Designing a minibinder against a putative pterin-4-alpha-carbinolamine dehydratase

The target is a putative pterin-4-alpha-carbinolamine dehydratase from the bacterial phylum Planctomycetota. Its site centres on the edge of a beta strand, a nearby helix and the loop between them. All structures and binding outcomes here are predicted, not measured.

Target sequence: MAKKPTRPAAGSGPSKAAAAPSAPTSAGGNHAPVISDAEIETRLTTMPEWGHVGEALQRTFIFPDFVKAMTFVDRVAEEAEKAQHHPDILIRYNKVTMTLSTHDSGGITQKDFDLAQAMDRLA

Starting 69-residue binder: GFEVIQLSDTTFRVTYKGKSPLIEFTLNAKNPKYPIEISVENGFVKIKAGKKKYTYNMKAFKNQTIDVQ

The predicted pose of the binder on its target:
Amino acid sequence: MAKKPTRPAAGSGPSKAAAAPSAPTSAGGNHAPVISDAEIETRLTTMPEWGHVGEALQRTFIFPDFVKAMTFVDRVAEEAEKAQHHPDILIRYNKVTMTLSTHDSGGITQKDFDLAQAMDRLA
Amino acid sequence: GFEVIQLSDTTFRVTYKGKSPLIEFTLNAKNPKYPIEISVENGFVKIKAGKKKYTYNMKAFKNQTIDVQ
């Protein structure tokens, strides 16, 4: 019956907790840690084609034609499934815009950087 | 140091110590309800439009057109 999901904010919730656990478990528990803006900037020095846009990493890849763009998308899909982490993908003919964020954590995490680096290797 | 100069309603130029432009770029602001702040720091172009922030490395930031909400 244990029902109410405990929320994952920094504070926690009103669990009612009765006696035992009063601590919310969201601080790094079920969610990967959000990377600070300063650290993101440092990492972008080695990934110059990626931008920090809002709460996401974003890069547009350009290919000679649509078939090559779709081939890249398929390779990215395989990596995303293995990582169990998926990008937003916008395809405009020969241009593919990849947008990465970790919605469960409310920002950018190491999962976003790992997949961004995999995409750079696949391109 | 770095200077950001507005050339038109949508076009900007970044220079260093008054020398030749390093980059030029275009911002498309569909409905600018708030000021757009542009600065250059540590080799990045930083743009703030309301609550939304954009950070791009200047090394790969060429003649880009950025849609700002």

At the start, the binder's sixth strand pairs with the target's edge, with backbone hydrogen bonds from Lys53 to target Gly54 and from Thr55 to target His52. From the fifth strand, Phe44 rests on the target helix and Lys46 forms a salt bridge with target Glu41. Each candidate is made from, and compared with, the best design so far, called the parent.

The first candidate combines F44R, K52Q, Y56F and N57S, and the modelled interface deteriorates sharply. In the parent, Phe44 covers target Glu41, Leu44 and Thr45, Tyr56 lies against target Gly51 and Val53, and Asn57 meets target Pro48. The candidate has no reliable placement on the target, and no one mutation can be singled out.

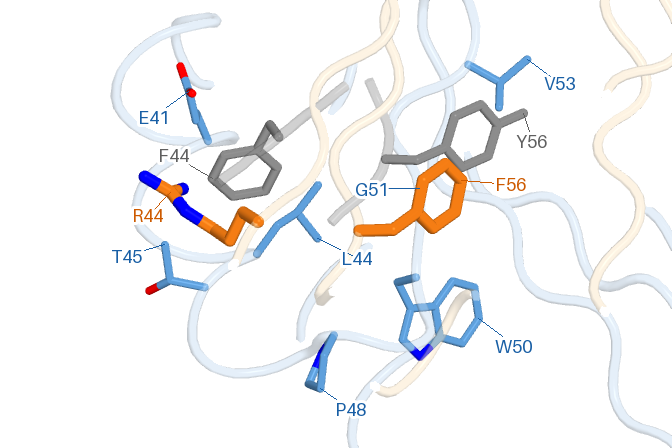
Y56F and F44R, with old side chains in gray, new ones in orange and target residues, including Glu41, Leu44, Gly51 and Val53, in blue. Dashes in these pictures mark polar contacts in a single prediction; the text follows the consensus of the predictions, so the two can differ.

With K52I alone, the modelled interface improves. Both side chains at this sixth-strand position only graze target Val53 and Gly54, while the binder shifts and its Tyr56 loses touch with target Val53. The contacts do not explain the gain, though beta-branched isoleucine may suit the strand better. This candidate becomes the parent.

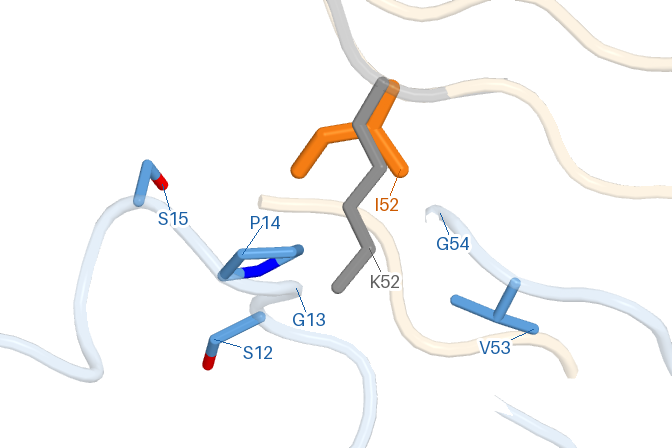
K52I near target Val53, Gly54 and Ser12 to Ser15, with the old binder laid onto the new pose.

Next door, K53Q makes the modelled interface deteriorate. The backbone hydrogen bond to target Gly54 survives, although the pose moves. Losing a positive charge might matter, but no side-chain contact shows why.

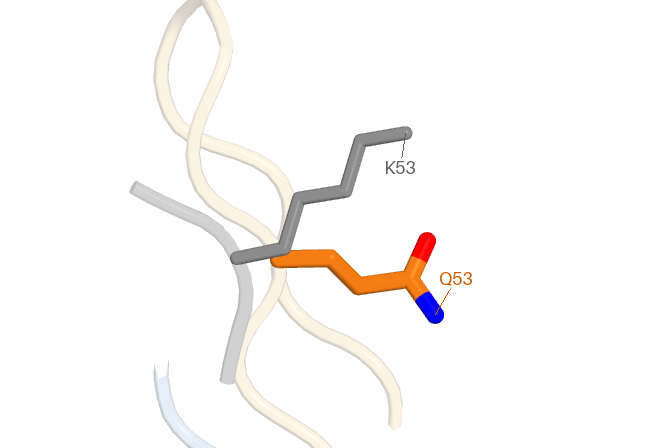
K53Q, with no target residue close enough to be drawn.

Q64R leaves the modelled interface about the same. The glutamine, in a binder loop, has no lasting contact with the target, and the longer arginine only brushes target Glu49 in a shifted pose. The parent keeps its glutamine.

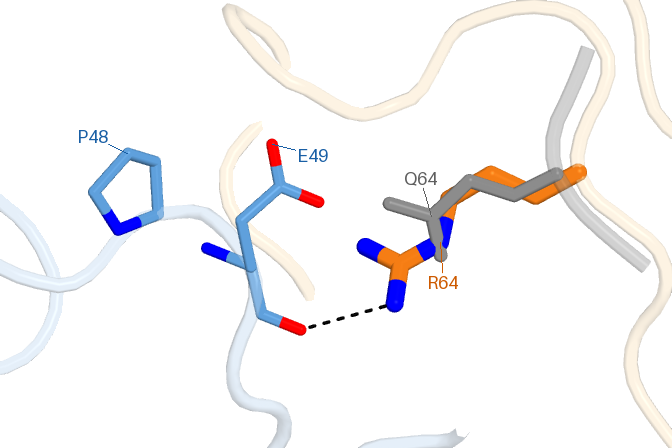
Q64R beside target Pro48 and Glu49.

When K53R, Y54L, A60L and D67P arrive together, the modelled interface deteriorates greatly, and no dependable pose remains. The parent's Tyr54 sits against target Val53, and its small Ala60 against target Pro48 and Glu49. Leucines may fit these places poorly, or proline may disrupt the seventh strand, but the effects cannot be separated.

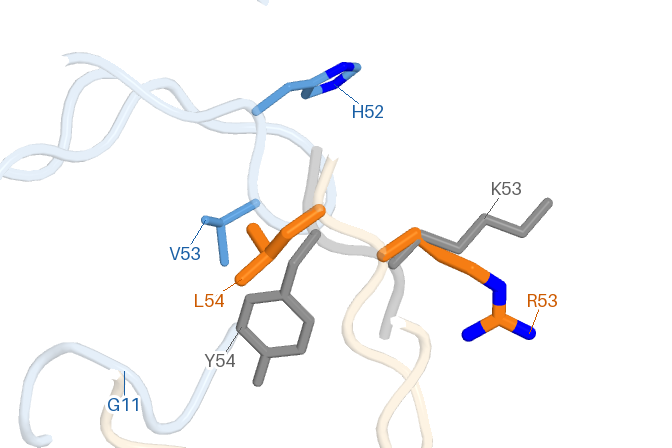
K53R and Y54L laid onto the parent's pose, near target Gly11, His52 and Val53.

Y56A brings a large deterioration in the modelled interface. The parent's Tyr56 lies over target Gly51, and with alanine there the binder cannot be placed with confidence. Glycine leaves backbone exposed for a flat ring to cover, and a methyl group is probably too small for the job.

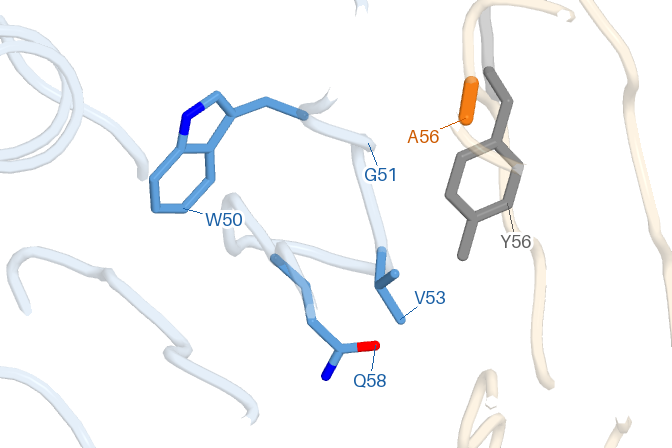
Y56A with target Trp50, Gly51, Val53 and Gln58.

With F44R by itself, the modelled interface deteriorates severely. Phenylalanine lies across target Glu41, Leu44 and Thr45, whereas the arginine candidate finds no convincing pose. The carbon-rich parts of these helix residues seem to prefer a nonpolar ring to a flexible, charged chain. This mutation could be enough to account for the first candidate's result.

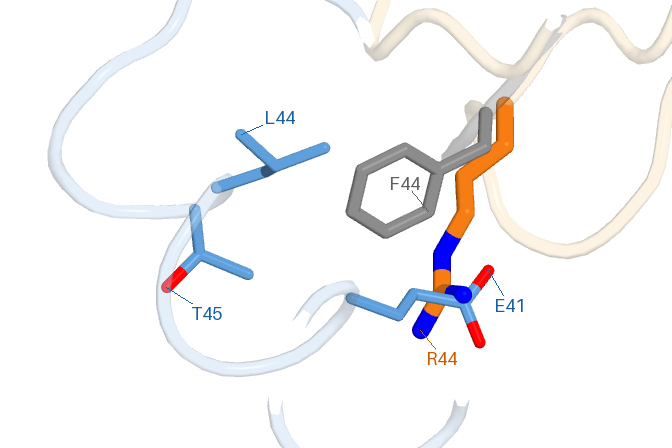
F44R laid onto the parent's pose, against target Glu41, Leu44 and Thr45.

The next candidate carries V4I, K30R, N57S and Q64R, and the modelled interface improves. The binder takes a different pose, in which Arg64 hydrogen bonds to the backbone of target Pro48 and Glu49 and leans on Glu49. Ser57 stays against target Pro48 but lacks the hydrogen bond that the parent's Asn57 makes to the backbone of target Leu44. Binder positions 4, in the first strand, and 30, in a loop, have no steady contact before or after. Arg64 is a tempting explanation, yet Q64R alone changed little, so the credit belongs to the set. All four mutations are carried forward.

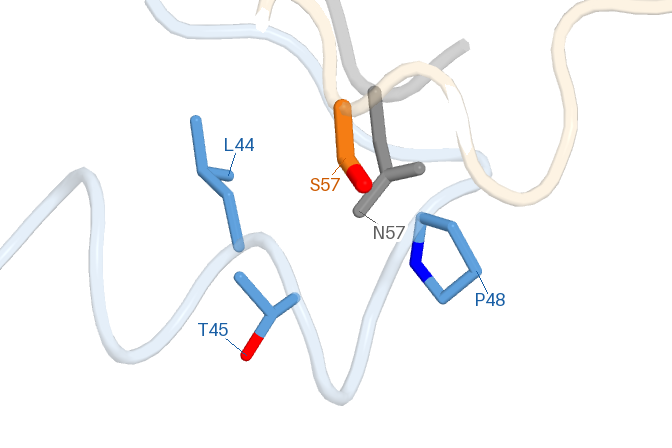
N57S near target Leu44, Thr45 and Pro48.

Combining F44W, K53G, Y54D and R64K makes the modelled interface deteriorate badly. These positions touch the target's helix, strand and loop in the parent, and the candidate has no trustworthy pose. Glycine may loosen the pairing strand, and aspartate is an unlikely partner for nonpolar target Val53, but neither is tested alone.

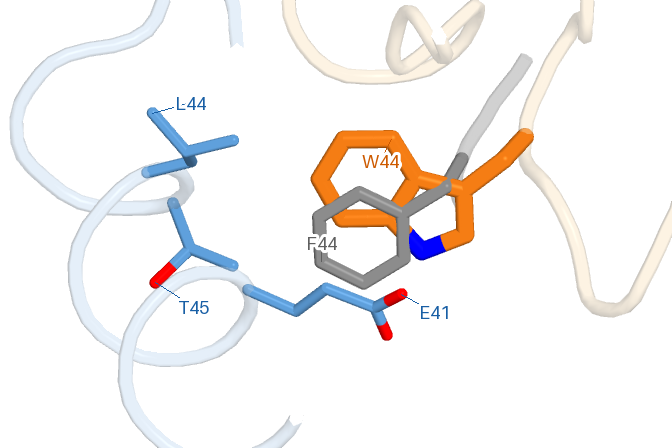
F44W laid onto the parent's pose, beside target Glu41, Leu44 and Thr45.

Under Y56N, the modelled interface deteriorates steeply. The ring over target Gly51 is gone, and so is any well-defined placement. Polar asparagine fares much as alanine did, which suggests that this spot needs tyrosine's broad surface.

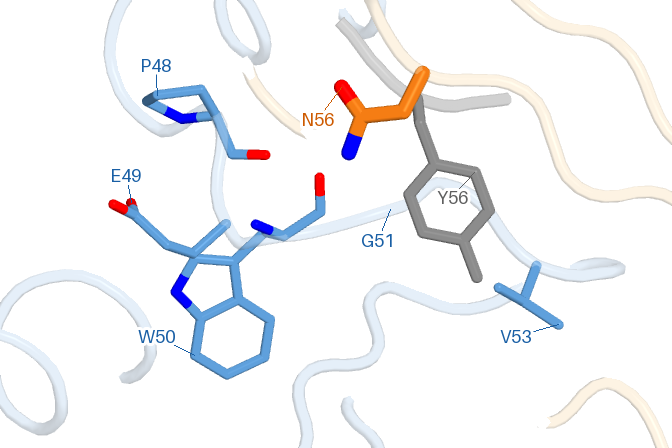
Y56N laid onto the parent's pose, near target Pro48 to Gly51 and Val53.

I52N causes the modelled interface to deteriorate. Isoleucine's faint touch on target Val53 and Gly54 gives way to no consistent contact. Since isoleucine outperforms both lysine and asparagine while making so little contact, its preference for strand geometry is a plausible reason.

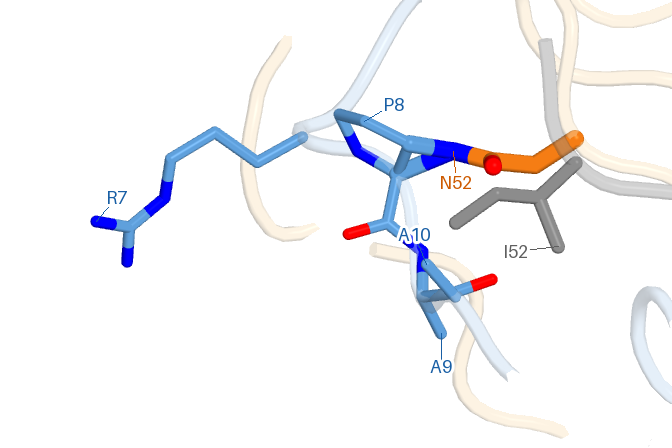
I52N with target Arg7 to Ala10, the old binder laid onto the new pose.

After K53R, the modelled interface is essentially unchanged. The pose shifts, but the backbone hydrogen bond to target Gly54 holds. Arginine is tolerated where glutamine was not, which hints that positive charge is useful here. Lys53 stays in the parent.

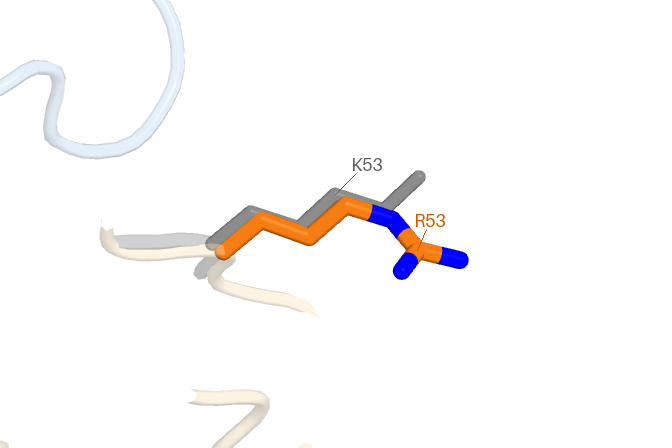
K53R, with the old binder laid onto the new pose and no target residue near enough to draw.

I38L, in the fourth strand, improves the modelled interface. Neither isoleucine nor leucine makes steady contact with the target in this comparison, so the contacts offer no explanation. The change in branching may adjust the binder's own packing. Leu38 joins the parent.

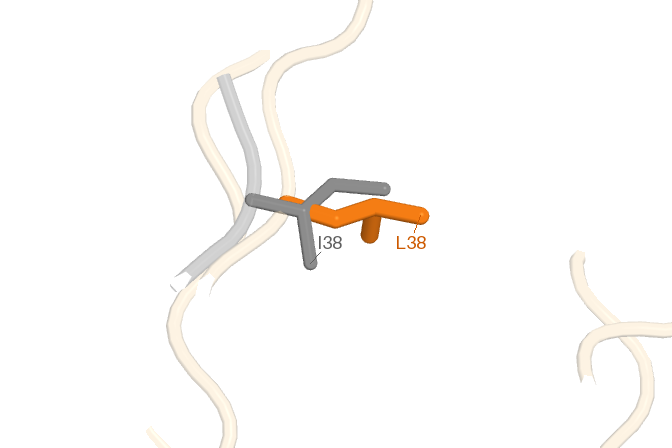
I38L, with no target residue within drawing range.

With F44W, K46R, Y56W and K59R, the modelled interface deteriorates heavily. The parent has Phe44 on target Glu41 and Thr45, Lys46 paired with target Glu41, Tyr56 on target Gly51, and the loop residue Lys59 on target Thr45 and Pro48. Each replacement is chemically similar but larger, and no reliable pose emerges. Crowding is possible, though its source is unresolved.

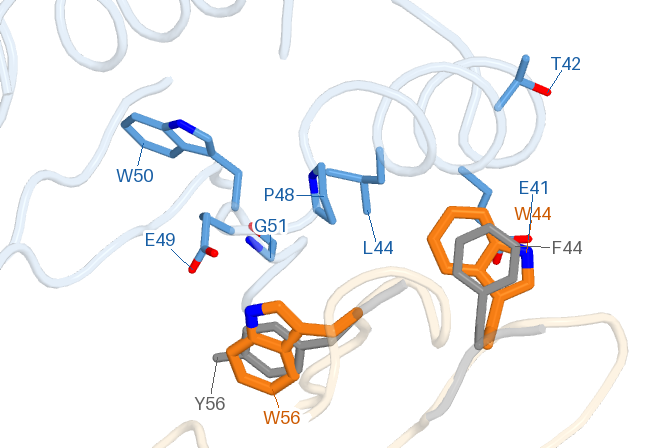
Y56W and F44W laid onto the parent's pose, with target residues including Glu41, Leu44, Trp50 and Gly51.

On its own, R64K makes the modelled interface deteriorate. Arginine's hydrogen bonds to the backbone of target Pro48 and Glu49 disappear, and lysine only skims Glu49 as the binder shifts. The charge is the same, so the likely difference is arginine's flat guanidinium group, which can donate hydrogen bonds to neighbouring carbonyls at once.

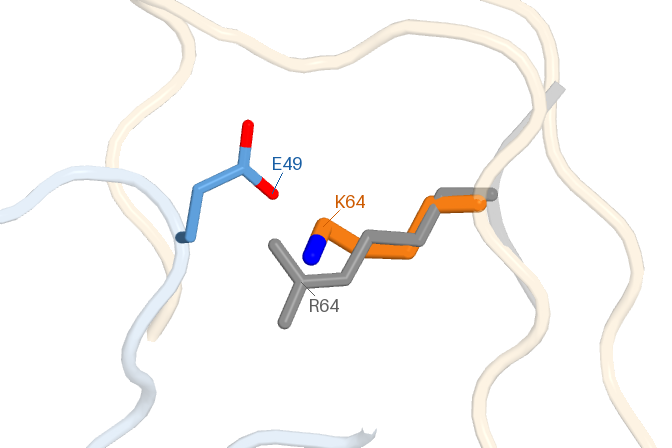
R64K beside target Glu49, with the old binder laid onto the new pose.

R64D follows, and the modelled interface deteriorates dramatically. Aspartate keeps none of arginine's contacts, and the binder adopts a different pose. Its short side chain cannot donate those hydrogen bonds, and target Glu49 may repel its negative charge.

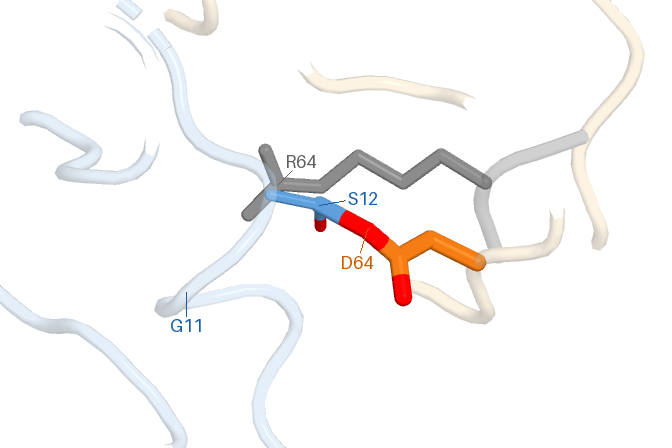
R64D with target Gly11 and Ser12, the old binder laid onto the new pose.

For the candidate with R30N, Y54F, A60I and R64V, the modelled interface deteriorates by a wide margin. Removing Arg30 takes a positive charge away from target Arg92, which might be expected to help. But the set also alters the residues resting on target Val53 and Pro48 and removes the hydrogen-bonding side chain of Arg64. With no credible pose, the loss cannot be apportioned.

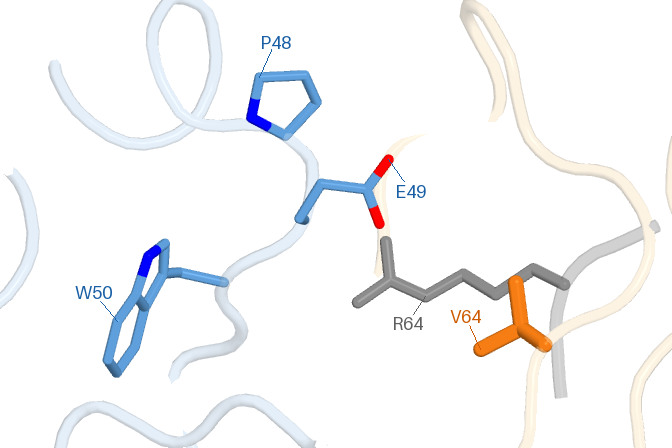
R64V laid onto the parent's pose, near target Pro48, Glu49 and Trp50.

With R64L, the modelled interface deteriorates. The binder shifts, and leucine makes only glancing contact with target Glu49. Nonpolar bulk apparently cannot replace arginine's hydrogen bonds to the target loop, and Arg64 stays.

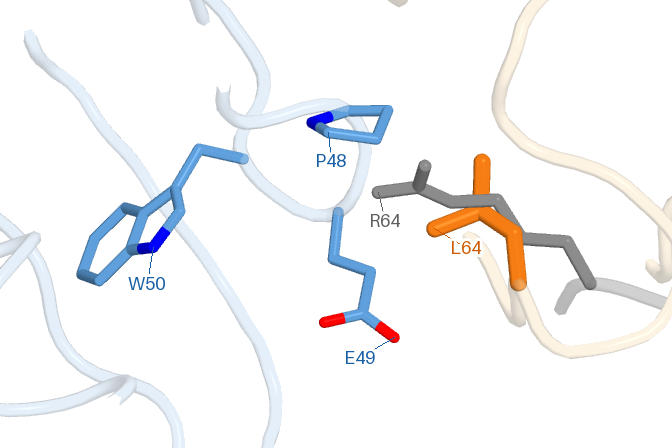
R64L near target Pro48, Glu49 and Trp50.

Together, N28R, R30K, V45I and K62H improve the modelled interface. Arg28, in the third strand, comes near target Lys95, where asparagine had no steady contact, and Lys30 remains near target Arg92 as arginine did. Binder positions 45, in the fifth strand, and 62, in a loop, have no lasting contact either way. Like charges should repel, so these contacts do not explain the gain. All four mutations are kept.

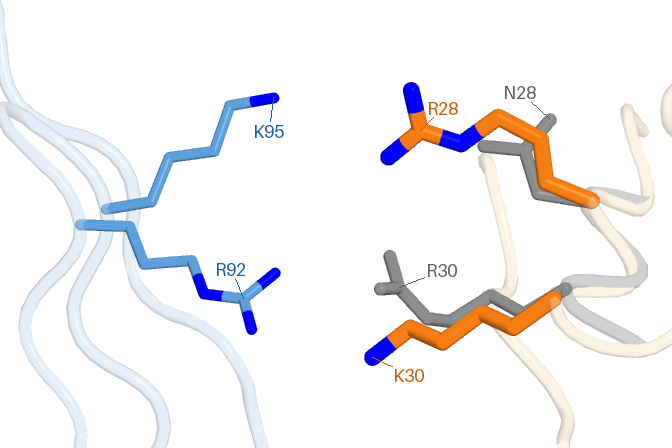
R30K and N28R near target Arg92 and Lys95, with the old binder laid onto the new pose.

That candidate is the best overall, with a confidently predicted interface that is much improved over the start. It carries V4I, N28R, I38L, V45I, K52I, N57S, K62H and Q64R, while position 30 has returned to lysine.

Final binder: GFEIIQLSDTTFRVTYKGKSPLIEFTLRAKNPKYPIELSVENGFIKIKAGKIKYTYSMKAFHNRTIDVQ

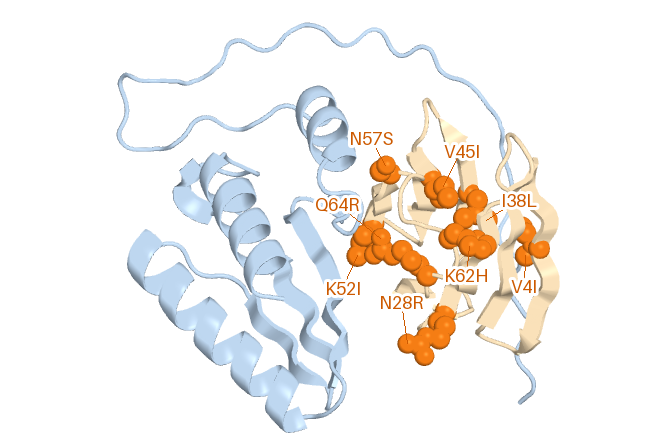
The whole final complex, with the target in pale blue, the binder in pale orange and side chains that differ from the start as orange spheres.

For this target, the predictions favor a binder strand that pairs with the backbone of target His52 and Gly54, supported by aromatic side chains. The clearest cases are binder Phe44 on the helix at target Glu41 and Thr45, and binder Tyr56 on target Trp50 and Gly51. Binder Tyr54 on target Val53, Lys46 opposite target Glu41 and Ala60 on target Pro48 also persist, although none is tested alone. Along the pairing strand, isoleucine is favored at binder position 52, and lysine or arginine at 53. In the final pose, the target loop at Pro48 and Glu49 is best served by arginine at binder position 64.

The final model also engages the target's N-terminal stretch. Binder Ile4, Phe12, Leu27 and Ile36 gather around target Pro8, and binder Phe2 meets target Ala10. Backbone hydrogen bonds link binder Ile36 to target Ala9, and binder Leu38 to target Ala9 and Gly11. No candidate isolates what this patch contributes.

The predictions argue against arginine at binder position 44, small side chains at 56, asparagine at 52, glutamine at 53, and lysine, leucine or especially aspartate at 64. Every candidate that changes several of the main contact residues at once fares badly. What they favor is keeping the paired strand, its aromatic side chains and the loop-binding arginine intact while varying the positions around them.